The target is the photosynthetic apparatus regulatory protein RegA from Rhodobacter capsulatus.

Target sequence: MAEEEFAELGSDRSLLLVDDDNAFLTRLARAMEKRGFQTEIAETVSAGKAIVQNRAPAYAVIDLRLEDGNGLEVVEALRERRPEARIVVLTGYGAIATAVAAVKMGATDYLSKPADANDITNALLAKGEALPPPPENPMSADRVRWEHIQRVYELCDRNVSETARRLNMHRRTLQRILAKRSPR

Starting minibinder sequence: DLWEEYNRLWSELYALVEEYNELYEERKRSGDKGYYMRLMRAVVYKMMSVEDQIEEVERQIRRAARQ

The two are predicted to dock like this:
């Protein structure tokens, strides 16, 4: 099983991990090395770009929100230096619109946090030559509105009446929306 | 008022999403794809800045609610 995963990686197993959470990076790097990747880590945009300029890796996992800027700069630098690189973007709960946009600008795919090493490996290795399909809609307005509603709901301590008031929405309409799952 | 600022930020985010989508469609028809990619990138930076501000205002709303 481990040998089959190594065969899927191809000859260049280099993997750049960019995230400002050092504990997460350390744990992920160890897990990915067990899967056959040769990892380098960066905690900042500047460090990630320097690694890309020195030697562009075949694979990357990049958090968009970094303490010194926007991880998209690393995505763009890597895509420019290595057009075939497999780039997965990690995103937080409230950044879905931005993550979808990042995929269209050069990332191969995105994953919502929390994501474990299996999820990340699967995203990096999904049909090596295939790009992920473009989103059905460029930026799903329904998904952005659903996100907005969920965040107001949590801010109101999941009080439906207060949430409806804050959203200037009929309580009945909000109840129907909250009963559904997130739109894709 | 914190809730007024929060609502304004979400309105701004919706407008940026619409701007991004318009540029995406224009890029598909353009002979100058690099130009539109630069514009789309600028919109993405703005969206991320607005999302950061949304998170900051959320922290302020939560803090005010505890008092």

All structures and outcomes here are computed predictions, untested by experiment.

## Trial 1: Glu58

What follows from changing glutamate 58 to tryptophan in the binder's second helix?

The mutation is predicted to be neutral, and the starting design remains the current lead. Glu58 forms a salt bridge with target Arg151 and rests against target Leu155. Tryptophan keeps only the leucine contact. Contacts along the binder's first helix also shift, making the salt bridge's own worth hard to judge.

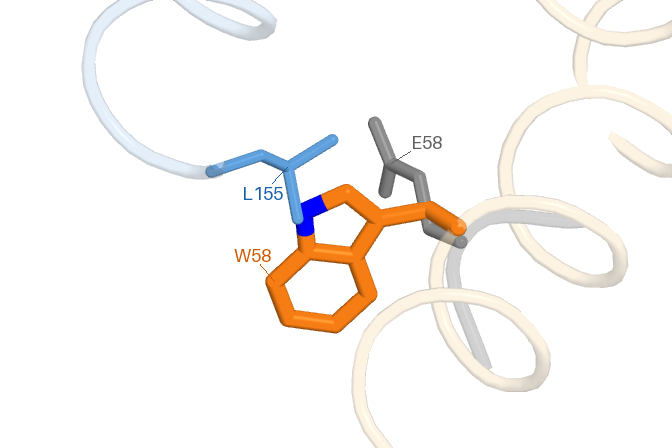
Glutamate 58 to tryptophan near target Leu155, with the old binder overlaid on the new pose, the old side chain gray, the new one orange and the target blue. Each close-up shows one of several predicted models, with close polar atoms joined by dashes; the description keeps to bonds found in a majority of the models.

## Trial 2: Tyr20

How does tyrosine 20 to phenylalanine, in the first helix, fare?

It is predicted to be beneficial and gives the new current lead. Removing the hydroxyl costs a hydrogen bond to the backbone of target Ala101, but the ring still meets target Ala101, Lys104 and Met139 and adds Met105. This largely nonpolar patch probably suits a bare ring. Binder Glu51 also gains hydrogen bonds to the target backbone at Ala97 and Thr98.

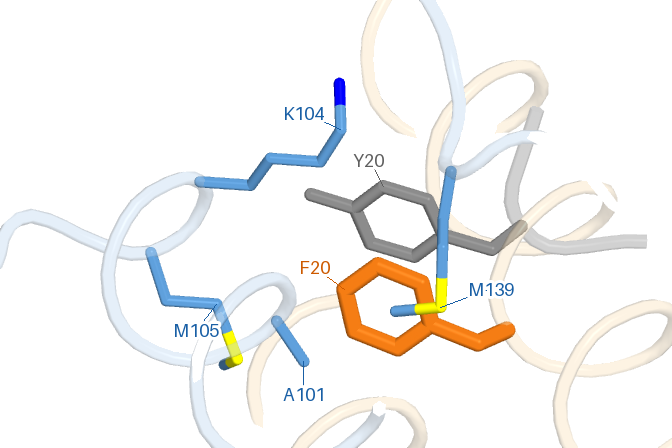
Tyrosine 20 to phenylalanine among target Ala101, Lys104, Met105 and Met139.

## Trial 3: Trp3

Near the binder's amino terminus, what does tryptophan 3 to glutamate do?

The prediction is that it destabilizes the complex, so Trp3 stays. The indole lies against target Val152, Leu155, Cys156 and Arg166. Glutamate forms salt bridges with target Arg165 and Arg166 but leaves the nonpolar residues, and charge pairing apparently cannot replace that hydrophobic cover.

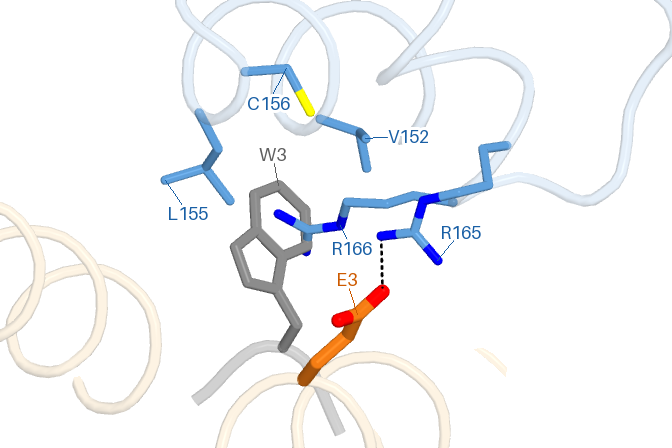
Tryptophan 3 to glutamate beside target Val152, Leu155, Cys156, Arg165 and Arg166.

## Trial 4: Glu55

Where does glutamate 55 to valine, in the second helix, leave the design?

It comes out slightly ahead in the prediction and is carried forward. A salt bridge with target Arg151 gives way to contact with target Tyr93, while binder Glu51 gains a hydrogen bond to the backbone of target Ile96. A small hydrophobic group beside the tyrosine plausibly repays the lost charge pair.

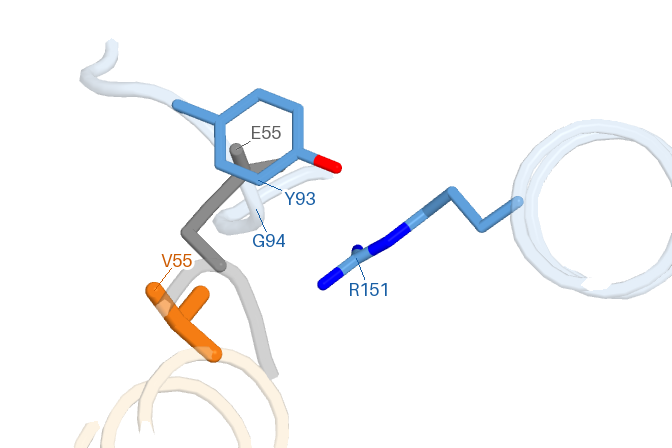
Glutamate 55 to valine with target Tyr93, Gly94 and Arg151.

## Trial 5: Met47

Midway along the second helix, what is the effect of methionine 47 to threonine?

This mutation is predicted to be tolerated, without displacing the current lead. Both side chains touch target Ala97, so methionine's length seems unnecessary for that contact. Binder Leu13 loses touch with the same alanine, and binder Glu51 loses its bond to the backbone of target Thr98, at no evident cost.

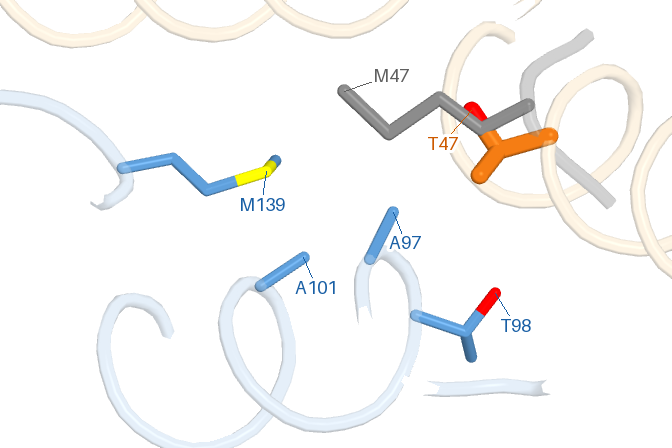
Methionine 47 to threonine near target Ala97, Thr98, Ala101 and Met139.

## Trial 6: Met37

What about methionine 37 to lysine, early in the second helix?

The predicted effect is neutral, and Met37 is retained. Methionine lies against target Glu76 and Met105, whereas lysine leaves both to pair with target Glu80. Binder Tyr45 also gains a hydrogen bond to target Glu73. The new polar contacts may roughly balance the lost packing.

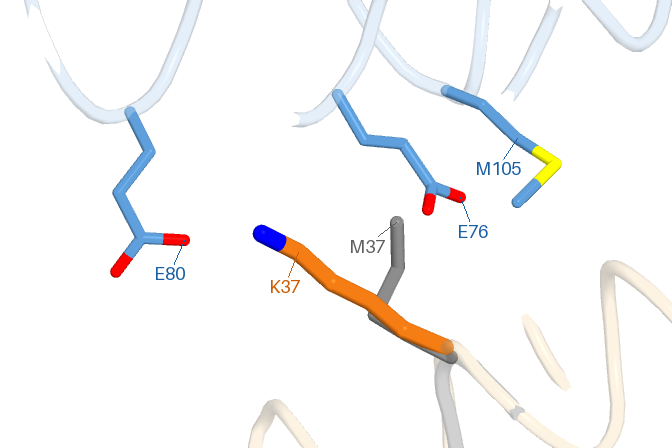
Methionine 37 to lysine with target Glu76, Glu80 and Met105.

## Trial 7: Asn21

How does the complex respond to asparagine 21 to methionine in the first helix?

The variant comes out level in the prediction and is set aside. Asn21 touches target Pro138 and hydrogen bonds to the backbone of Met139; methionine instead reaches target Lys104 and Asn137. Target Glu136 gains a salt bridge with binder Lys28 but also sits near the like charge of binder Glu25, so gains and losses may cancel.

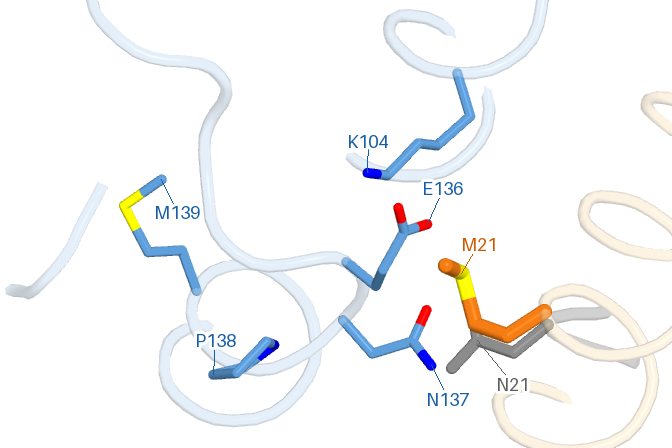
Asparagine 21 to methionine near target Lys104, Glu136, Asn137, Pro138 and Met139.

## Trial 8: Arg62

Toward the binder's carboxyl terminus, what comes of arginine 62 to isoleucine?

It is predicted to be neutral, leaving the current lead unchanged. Either residue leans on target Leu155, which suggests that this contact depends on the side chain's carbon atoms and has little need of a charge.

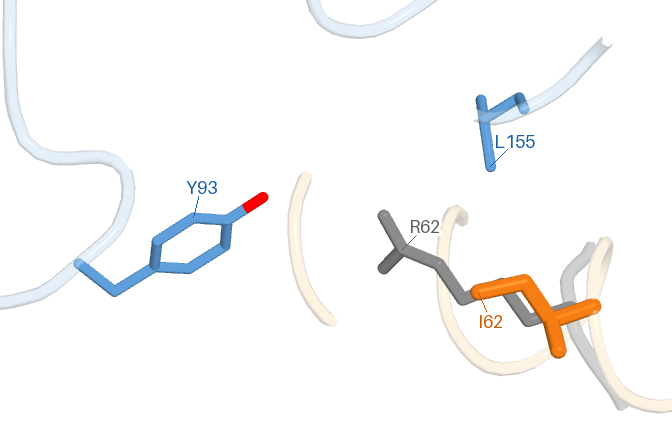
Arginine 62 to isoleucine with target Tyr93 and Leu155.

## Trial 9: Tyr14

What does tyrosine 14 to phenylalanine do in the first helix?

The change is predicted to be tolerated but is not adopted. The ring still lies against target Val144, Arg145 and His148. Its hydrogen bond to His148 disappears with the hydroxyl, so that bond appears to add little.

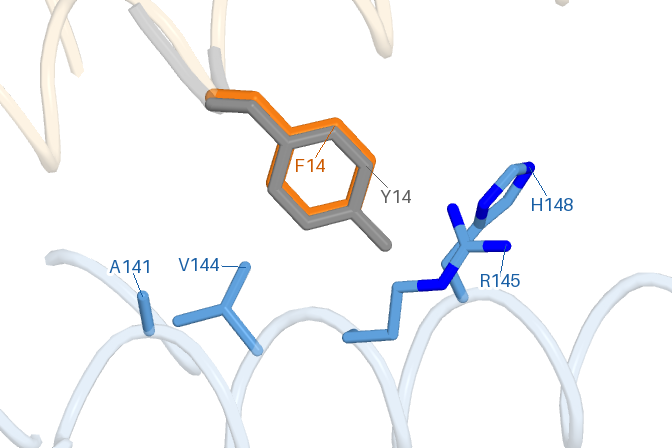
Tyrosine 14 to phenylalanine beside target Ala141, Val144, Arg145 and His148.

## Trial 10: Glu58

In the second helix, how does glutamate 58 to isoleucine fare?

It is predicted to be severely damaging, and Glu58 stays. Isoleucine keeps the contact with target Leu155 but loses the salt bridge to Arg151 and a hydrogen bond to Tyr93. Binder Trp10 also loses contact with that arginine.

The salt bridge alone cannot explain this, since tryptophan gives it up harmlessly in trial 1. That design still has Glu55, however, so Glu58 may matter more once the neighboring acid is gone. Isoleucine's branched shape could also fit poorly here; the trials do not separate these explanations.

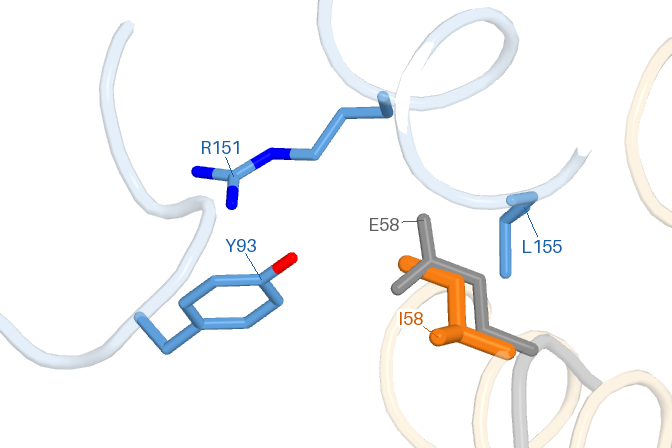
Glutamate 58 to isoleucine among target Tyr93, Arg151 and Leu155.

## Trial 11: Asn21

What results from asparagine 21 to aspartate in the first helix?

This mutation is predicted to be slightly advantageous and joins the current lead. The residue gives up its contacts with target Pro138 and Met139 for a salt bridge with target Lys104. Since the two side chains are similar in size, the added negative charge is the likely source of the gain.

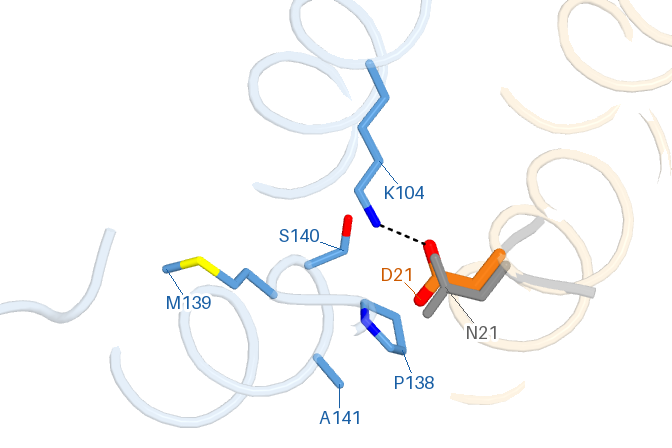
Asparagine 21 to aspartate near target Lys104, Pro138, Met139, Ser140 and Ala141.

## Trial 12: Trp10

How does tryptophan 10 to tyrosine, in the first helix, compare with the current lead?

The two come out about even in the prediction, and Trp10 is kept. Tryptophan spans target Glu147, His148 and Arg151, while tyrosine meets only His148. Binder Tyr6 picks up target Val152, and binder Ile61 leaves target Leu155. The indole's full reach seems dispensable.

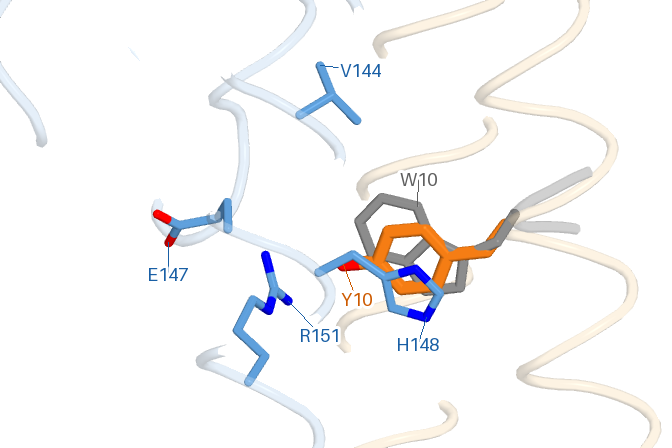
Tryptophan 10 to tyrosine with target Val144, Glu147, His148 and Arg151.

## Trial 13: Met47

What happens with methionine 47 to phenylalanine in the second helix?

The ring is predicted to be tolerated, though Met47 remains. Phenylalanine keeps the contact with target Ala97 and adds Ala101, while binder Arg41 no longer nestles against target Leu72 and Glu76. Taken with the threonine result, this suggests a site that accepts quite different sizes.

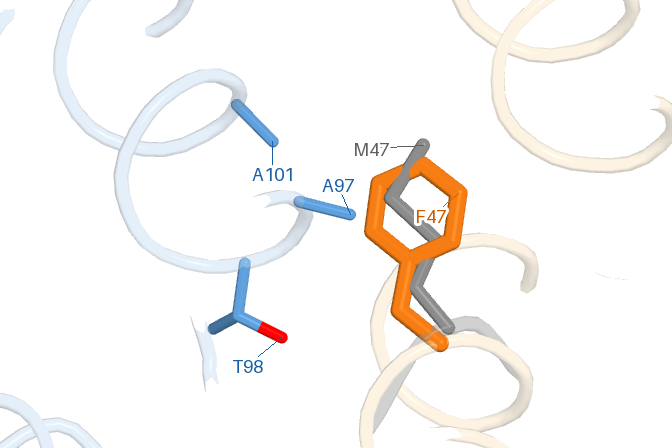
Methionine 47 to phenylalanine beside target Ala97, Thr98 and Ala101.

## Trial 14: Trp10

What is the effect of tryptophan 10 to histidine in the first helix?

It is predicted to be deleterious and is dropped. Like tyrosine, histidine keeps target His148 and loses Glu147 and Arg151, so these contacts do not explain the different outcomes. Its smaller, more polar ring may cover the target helix less well.

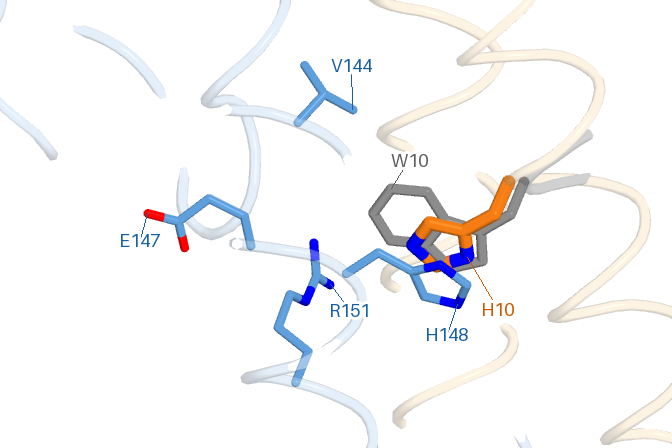
Tryptophan 10 to histidine with target Val144, Glu147, His148 and Arg151.

## Trial 15: Tyr14

With Asp21 now in the same binder helix, how does tyrosine 14 to phenylalanine fare?

Again it is predicted to be neutral, and the current lead stands. The hydrogen bond to target His148 goes, while the ring stays against target Val144, Arg145 and His148. Agreement across two backgrounds supports the view that the hydroxyl is optional.

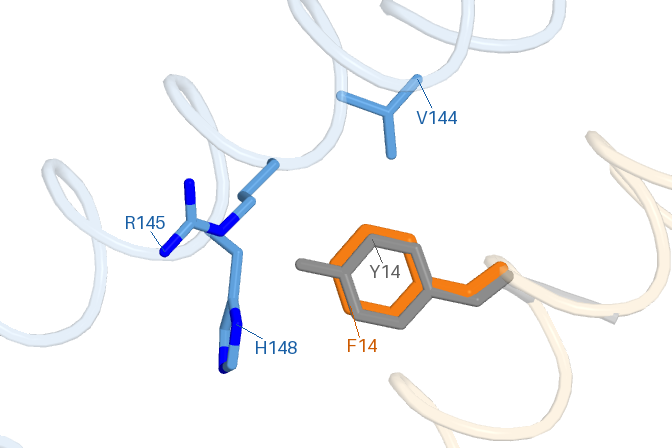
Tyrosine 14 to phenylalanine near target Val144, Arg145 and His148.

## What RegA wants from a binder

The best design combines tyrosine 20 to phenylalanine, glutamate 55 to valine and asparagine 21 to aspartate. It comes out far ahead of the start in the prediction, with a confidently modelled interface.

Final sequence: DLWEEYNRLWSELYALVEEFDELYEERKRSGDKGYYMRLMRAVVYKMMSVEDQIVEVERQIRRAARQ

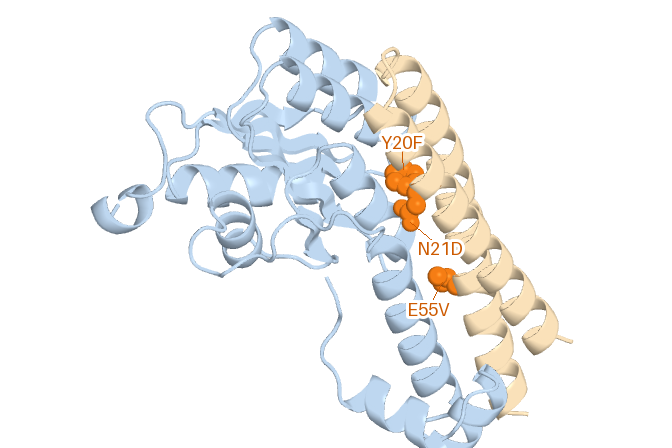
The whole final complex, with the target pale blue, the binder pale orange and the mutated side chains Phe20, Asp21 and Val55 as orange spheres.

On the binder's first helix, the predictions favor aromatic side chains: tryptophan at 3 against target Val152 and Leu155, tryptophan or tyrosine at 10 and tyrosine or phenylalanine at 14 around target His148, and phenylalanine at 20 against target Ala101 and Met105. They slightly prefer aspartate at 21, facing target Lys104.

On the second helix, they favor glutamate at 58 for target Arg151 and Tyr93 and, more mildly, valine at 55 beside that tyrosine. Binder Glu51 bonds to the target backbone from Ile96 to Thr98, and binder Arg41 and Asp52 pair with target Glu76 and Arg65 respectively, though no trial tests these three. Binder positions 37, 47 and 62 accept the alternatives tried.

The predictions argue against glutamate at 3, histidine at 10 and, most strongly, isoleucine at 58 in a binder carrying Val55.